Side-chain substitutions in a minibinder against a Bradyrhizobium DUF6894 protein

The target was a DUF6894 domain-containing protein from Bradyrhizobium: MRTYYFDMKDGVPARDRVGLAFASDADAIRHSELMAKQIRDRQPIGDVDRHIVIVDDLGKEIHRQAIYPGGV

The starting minibinder: NSSGAMSLEEIAKILKEHYGVDVDSNDVDEVLNAVKRVLAEVEAGLNAAAEEAKKRKGKKYKQIYYPYAIAFSNASYLLFVVEAEKRARQ

Computed backbone of the complex, before any changes:
């Protein structure tokens, strides 16, 4: 189990100060996909640059998850 | 190897450290009820922030909304884990 942080960014960062524990990077990435869907469901129209950045407990960025289609 | 989801003890630590809630990690119902309460409070905050965001643009929108969006996603996952653990014990 490792702790992962799910920051939100679209030019202005919002840091996840709590984090969640997952057994692998793959499990954390899967969670970011669900998180992106939750955000899309509440705000179907949003900034295409908005995304989630997964940071591990060593401070390494491991993944960027687009929230809206066409984002990077 | 993958070992599974967060333990009730890990969840109780989050509840204590980040939400100021004490629970007995050996009592799955107490943990479940606490997570449900935290999630409800976070969801109310998220909905209020989303309504305020419709009135504002730019930096203030992100400063208000994003922390609640993160907290909601985190609390939703905690609920999922505790519900799964309760089902496994039945």
């Amino acid at each position: 189990m490792r702790t992962y942080y799910f920051d939100m960014k679209d030019g202005v960062p919002a840091r996840d100060r709590v984090g969640l524990a997952f057994a692998s990077d793959a499990d954390a990435i899967r969670h970011s996909e669900l998180m992106a869907k939750q955000i899309r469901d509440r705000q179907p129209i949003g900034d295409v640059d908005r995304h989630i950045v997964i940071v591990d407990d060593l401070g390494k960025e491991i993944h960027r998850q687009a929230i809206y289609p066409g984002g990077v | 190897n993958s070992s599974g989801a967060m333990s009730l003890e890990e969840i109780a630590k989050i509840l204590k450290e980040h939400y100021g809630v004490d629970v007995d990690s050996n009592d799955v119902d107490e943990v479940l009820n606490a997570v449900k309460r935290v999630l409800a409070e976070v969801e109310a905050g998220l909905n209020a922030a989303a309504e305020e965001a419709k009135k504002r643009k730019g930096k203030k929108y992100k400063q208000i909304y994003y922390p609640y969006a993160i907290a909601f996603s985190n609390a939703s996952y905690l609920l999922f884990v505790v519900e799964a653990e309760k089902r496994a014990r039945q």

Nothing here was measured; all structures and outcomes are computational predictions.

1. Y66R replaced a tyrosine in the binder's helix 3 that lay against target Met8 and Ala14 and hydrogen-bonded to Asp10 and Arg50. Following this substitution, predicted binding was essentially unaltered, and the starting design remained the reference, the best so far and the basis for further substitutions. Arginine kept the packing and gained a salt bridge to target Asp10 and a backbone hydrogen bond to Val12. Losing the Arg50 bond and binder Tyr65's contact with target Gln43 may have offset those gains.

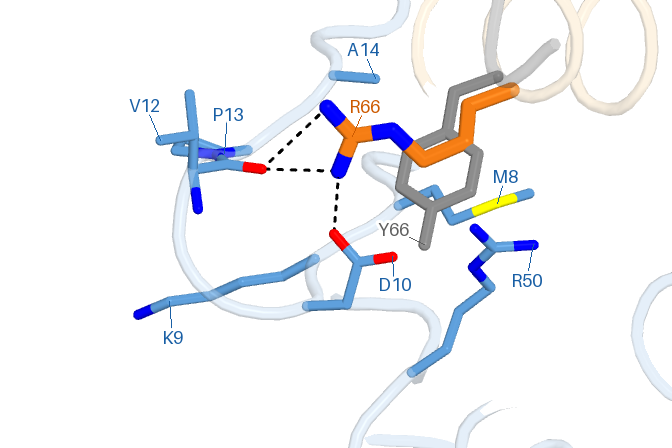
Y66R near target Met8, Asp10, Val12 and Arg50, with the old side chain gray, the new one orange and target residues blue. Dashes in these pictures mark polar contacts in a single prediction; the text follows the consensus of the predictions, so the two can differ.

2. K62R+I70K+F72M+Y77N altered helix 3. Binder Lys62 had paired with target Asp10, Ile70 had nestled among target Met8, Ala14, Asp16 and Met35, Phe72 had grazed the surface, and Tyr77 had covered target Leu20, Phe22 and His31. If tested, this design was expected to finish far behind the reference. No reliable binding arrangement emerged, plausibly because a charge entered a largely nonpolar site while an aromatic contact disappeared.

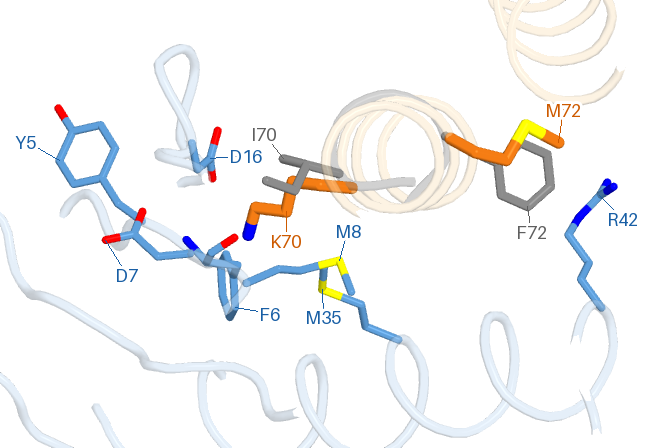
I70K+F72M overlaid on the reference pose, with target Met8, Asp16, Met35 and Arg42.

3. I70V trimmed a methyl group from the isoleucine among target Met8, Ala14, Asp16 and Met35. With it, computed binding came out weaker than for the reference. Valine reached only the methionines, suggesting that it underfilled the site. Binder Tyr66 and Asn47 also lost their bonds to target Asp10 and Arg42, although binder Asn74 gained one to target His31.

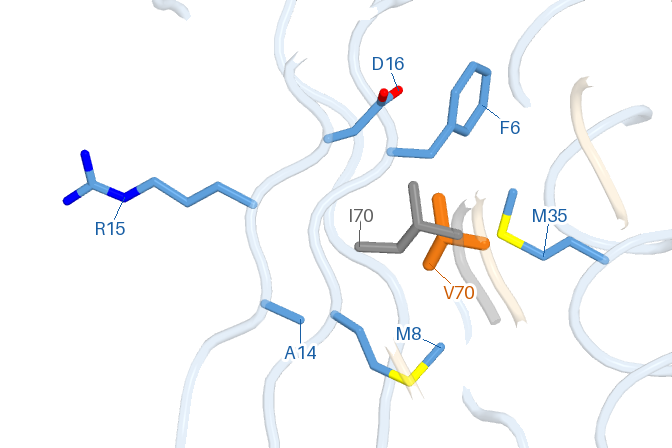
I70V among target Met8, Ala14, Asp16 and Met35.

4. E43K+K62R+S73T+L78I changed the residues salt-bridged to target Arg42 and Asp10, a serine hydrogen-bonded to target Gln38, and a leucine on target Leu20. Afterward, the modelled binder held on far more loosely than the reference. The Asp10 bridge and Leu20 contact survived, but the polar links to Arg42 and Gln38 did not. Reversing the charge opposite Arg42 or crowding position 73 could have contributed.

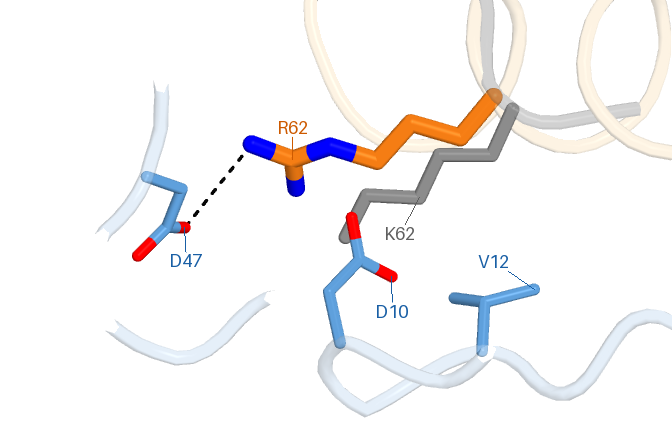
K62R beside target Asp10, Val12 and Asp47.

5. S2P+N47D+K62Q+Y66L replaced a peripheral loop serine, a helix 2 asparagine bonded to target Arg42, and the lysine and tyrosine holding target Asp10. In silico, affinity declined relative to the reference. Binder Asp47 formed a salt bridge with Arg42, and Leu66 leaned on target Met8 and Arg50, but Asp10 lost its partners. That loss probably outweighed the new contacts.

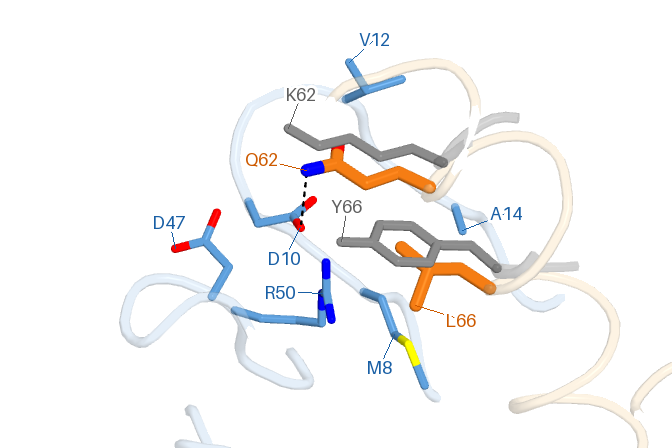
Y66L+K62Q near target Met8, Asp10, Val12 and Arg50.

6. M6Q changed a methionine in the binder's N-terminal loop that rested on target Leu20 and Ala21. Following the substitution, predicted binding was reduced. Glutamine touched the same residues, so the contacts alone offered no explanation. Its polar amide may have suited this greasy strand less well.

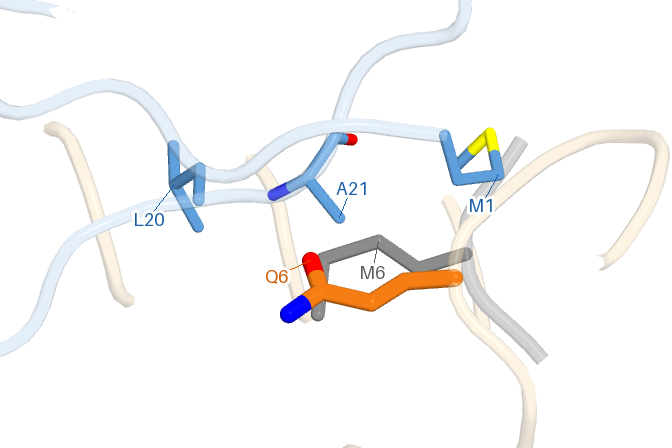
M6Q next to target Met1, Leu20 and Ala21.

7. E43K+L46T+I70T+F72W altered the helix 2 glutamate and leucine that engaged target Arg42, the isoleucine between target Met8 and Met35, and the phenylalanine skimming target Gln38. In a test, it would be expected to trail the reference by a wide margin. The binder could not be placed with confidence. Since valine had already fallen short at position 70, the similarly sized but polar threonine was one plausible cause.

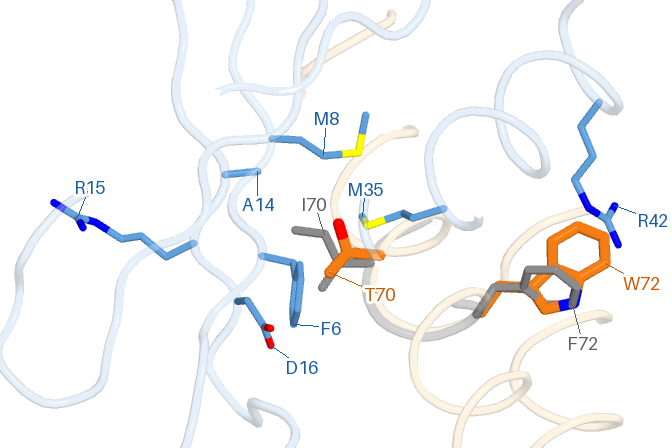
I70T+F72W superimposed on the reference pose, with target Met8, Ala14, Met35 and Arg42.

8. E10I+E43F+L46F+F72Q replaced a helix 1 glutamate that brushed target Met1 and Ala21, along with the glutamate, leucine and phenylalanine around target Arg42. With these substitutions, predicted binding came out far weaker than for the reference. No convincing complex formed. The new rings on helix 2 may have been too bulky, though no single substitution could be blamed.

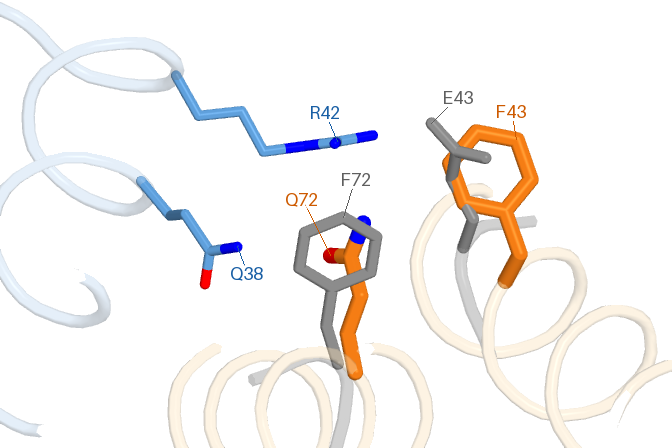
E43F+F72Q near target Gln38 and Arg42.

9. E43A+Y61R+I70E+S73Y changed target Arg42's salt-bridge partner, a tyrosine on the fringe near target Gln43 and Arg50, and the isoleucine and serine against target Met35. After this, the binder was predicted to grip far more loosely than the reference. Its position became uncertain. Burying a carboxylate is costly, and a tyrosine may not have fitted where serine had sat.

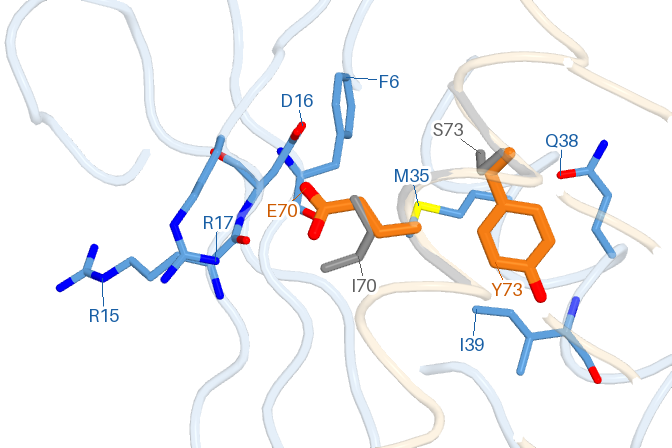
S73Y+I70E overlaid on the reference pose, with target Asp16, Met35, Gln38 and Ile39.

10. L78M exchanged the helix 3 leucine resting on target Leu20. In silico, the variant's affinity fell below that of the reference. Methionine only grazed Leu20, and binder Ser73 lost its bond to target Gln38, while binder Tyr61 picked up target Gln43. Branched leucine probably matched this surface better than a flexible, unbranched chain.

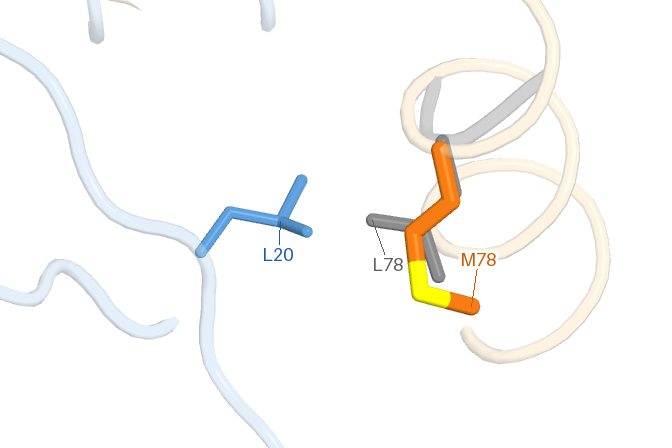
L78M beside target Leu20.

11. N74T replaced a helix 3 asparagine that hydrogen-bonded to target Asp16 and touched Leu20. Following this substitution, predicted binding was greatly enhanced, and the design became the reference. Threonine kept the Leu20 contact but gave up the hydrogen bond, so the contacts did not readily explain the gain. A shorter, less polar side chain may have sat more comfortably by the hydrophobic strand, since a hydrogen bond does not always repay the cost of stripping water from an amide.

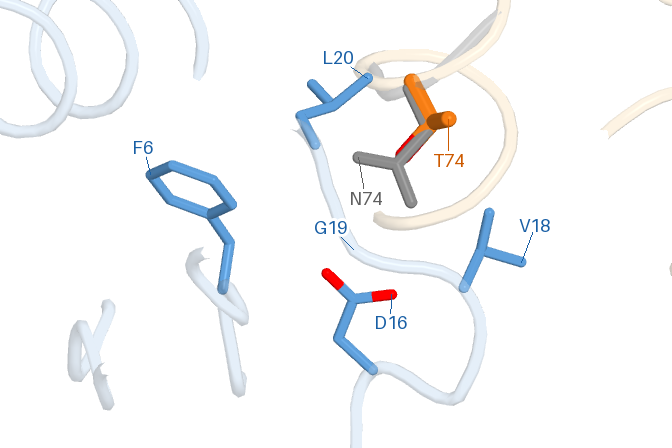
N74T among target Asp16, Val18, Gly19 and Leu20.

12. E43R+K62A+Y66H+S73D, made with Thr74 in place, changed the partners of target Arg42, Asp10 and Arg50, plus the serine that now bonded to target His31. If tested, it was expected to land far behind the reference. No dependable pose was found. Likely liabilities included removing salt bridges, setting arginine opposite arginine and placing a charge against target Met35.

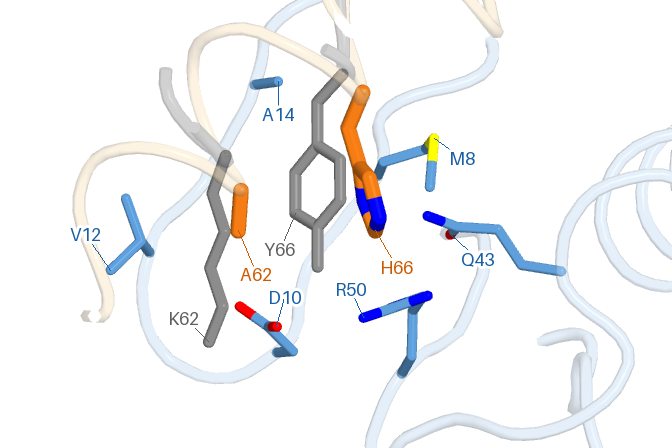
Y66H+K62A laid over the reference pose, with target Met8, Asp10 and Arg50.

13. S73L changed only the serine that bonded to target His31 and lay against Met35. With it, computed binding came out far weaker than for the reference. The binder no longer settled into a clear position. Leucine is larger and has no hydroxyl, so the site seemed to need a small residue, a hydrogen bond, or both.

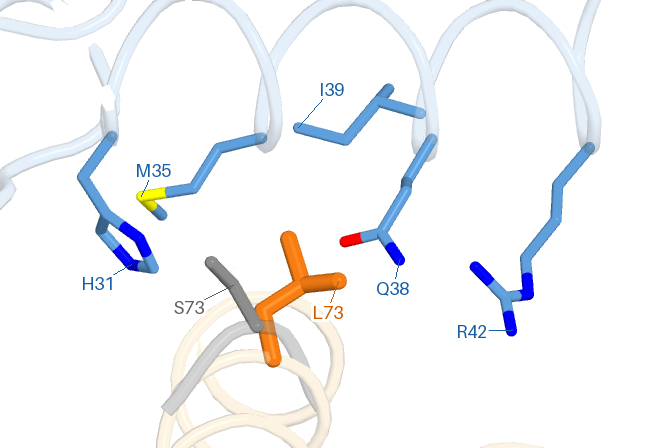
S73L near target His31, Met35 and Gln38.

14. S3A+A5V+M6E+L78F altered loop residues that skimmed target Ala23 and Met1, along with the methionine and leucine on target Leu20. After these substitutions, the modelled hold was far looser than the reference's. Binder Phe78 still met Leu20, while Glu6 traded its packing for a hydrogen bond to the backbone of target Ala21. As with M6Q, polarity at this nonpolar patch may have hurt, although it was not isolated here.

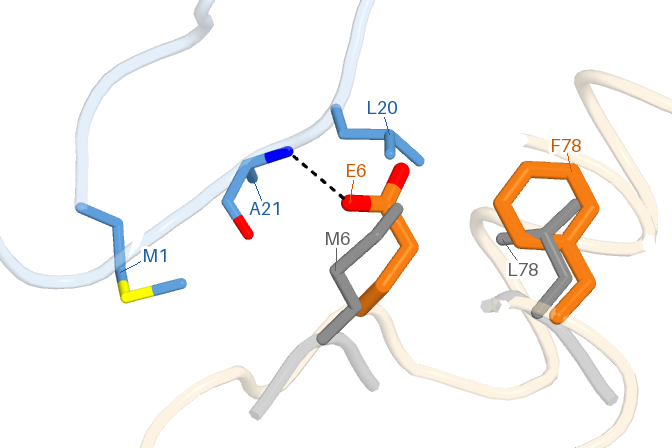
M6E+L78F beside target Met1, Leu20 and Ala21.

15. S73M put a long, flexible side chain in place of the serine facing target His31 and Met35. In silico, affinity dropped sharply relative to the reference. Methionine lay against target Met35 and Gln38 without the His31 bond, and binder Phe72 and Leu78 lost their packing on target Gln38 and Leu20. The extra bulk probably nudged helix 3 out of place.

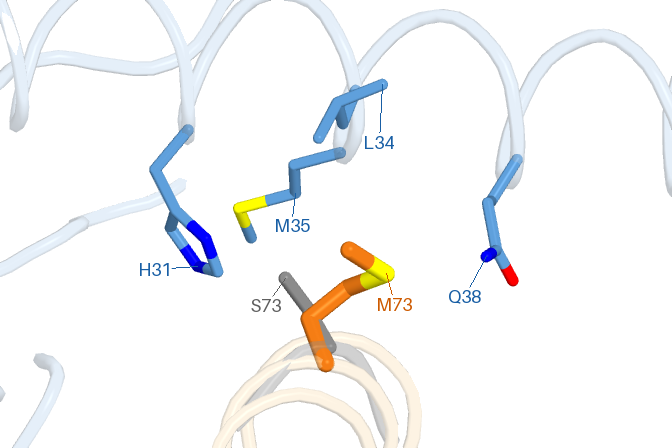
S73M among target His31, Leu34, Met35 and Gln38.

16. A5L+Y66N+A69L+F72Y replaced a loop alanine near target Met1, the tyrosine bonded to target Asp10 and Arg50, a helix 3 alanine that scarcely reached target Met8 and Ile39, and the phenylalanine on target Gln38. Following these substitutions, predicted binding was enhanced, and all were carried into the new reference. Binder Leu69 now nestled against Met8 and Ile39, and Asn66 preserved the Asp10 and Arg50 bonds. Binder Pro67 met target Ala14, while binder Leu5 and Tyr72 made only glancing contact and Glu43 lost its salt bridge. Fuller packing around Met8 was a plausible explanation, but the credit belonged to the set.

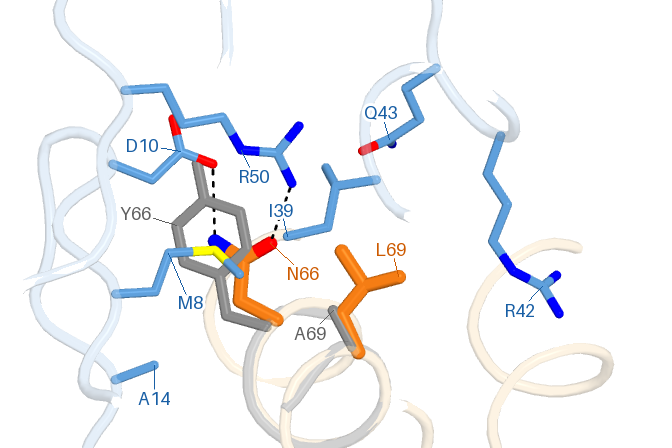
Y66N+A69L near target Met8, Asp10, Ile39 and Arg50.

17. E43I+K62L+Y65H+Y77D changed a glutamate now only brushing target Arg42, the lysine on target Asp10, the tyrosine on target Gln43, and the tyrosine covering target Leu20, Phe22 and His31. Put to a test, it would be expected to fall far behind the reference. No trustworthy pose emerged. Exchanging an aromatic ring for a charge on a hydrophobic patch probably hurt, as may losing the Asp10 salt bridge.

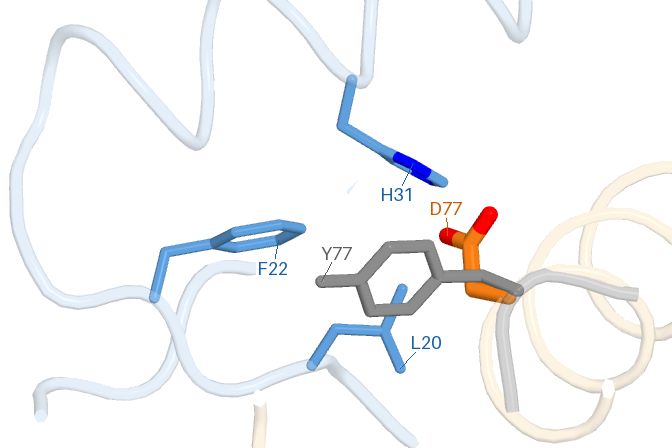
Y77D superimposed on the reference pose, with target Leu20, Phe22 and His31.

18. Y72F removed the hydroxyl from a tyrosine that lightly touched target Arg42. With it, predicted binding came out about equal to the reference, which kept Tyr72. Phenylalanine merely skimmed target Gln38 and Arg42, suggesting that F72Y had added little to design 16.

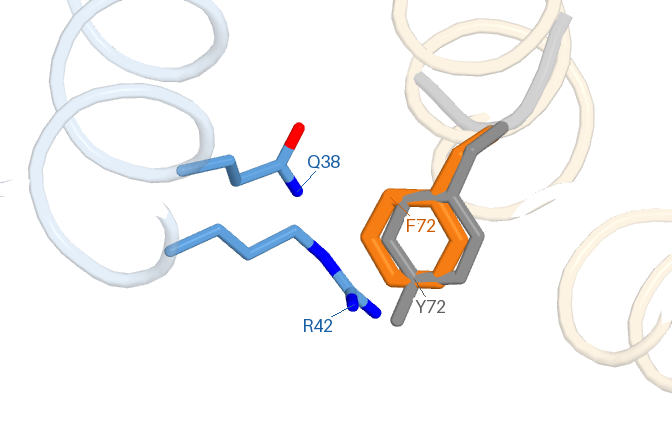
Y72F next to target Gln38 and Arg42.

19. N1S+E43K+Y72L+T74S altered the binder's unengaged first residue, the glutamate and tyrosine at the edge of target Arg42, and the threonine on target Val18 and Leu20. Afterward, the modelled binder held on about as tightly as the reference, which was retained. Binder Leu72 rested on Arg42, Ser74 only brushed target Val18, Gly19 and Leu20, and the new Ser1 and Lys43 made no lasting contact. Packing gained at position 72 may have balanced packing lost at 74, or smallness may have been what mattered most at 74.

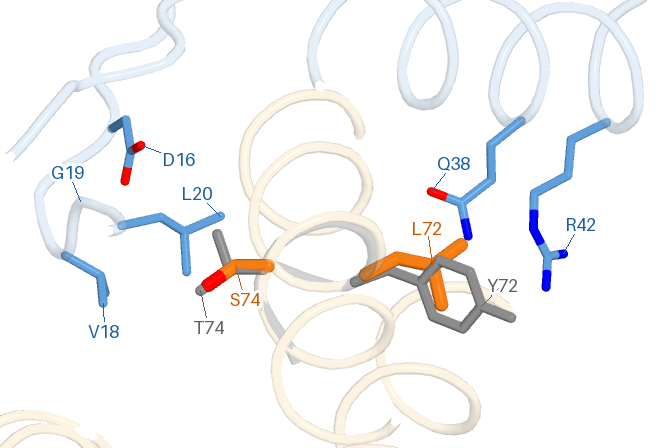
T74S+Y72L near target Val18, Gly19, Leu20 and Arg42.

The best overall was design 16, which carried A5L+Y66N+A69L+F72Y+N74T and was predicted to bind far better than the start, with a confidently modelled interface: NSSGLMSLEEIAKILKEHYGVDVDSNDVDEVLNAVKRVLAEVEAGLNAAAEEAKKRKGKKYKQIYNPYLIAYSTASYLLFVVEAEKRARQ

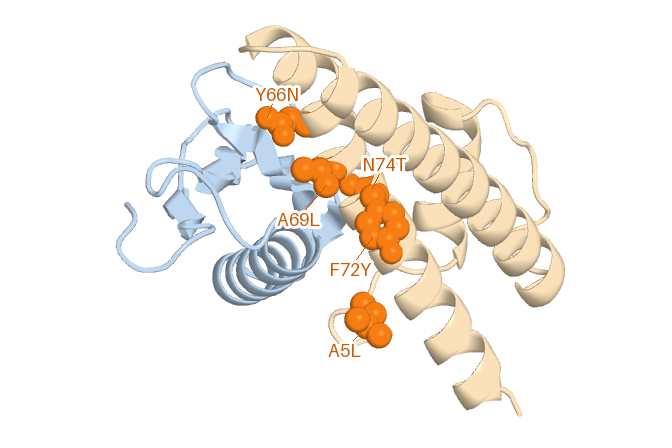
The final complex, with the target pale blue, the binder pale orange and side chains that differ from the start as orange spheres.

For this target, the predictions favored an interface carried by helix 3 with closely fitted hydrophobic side chains. Binder Ile70 sat between target Met8 and Met35, binder Leu69 on target Met8 and Ile39, and binder Tyr77 across target Leu20, Phe22 and His31, though positions 69 and 77 were changed only in combinations. Binder Leu78 and Met6 covered the target's Leu20–Ala21 strand, with the binder's unchanged Ile14 and His18 on neighboring target Val18.

Between the larger side chains, the predictions favored small hydroxyl-bearing residues, Ser73 and Thr74. They also appeared to favor polar partners for target Asp10: a positive charge at binder position 62 and a hydrogen-bonding side chain at 66. Binder positions 43 and 72 were more forgiving in the final design. The changes to avoid were bulk at 73, a shorter side chain at 70, polarity at 6 and methionine at 78, and probably also polar or charged replacements for Ile70 and Tyr77.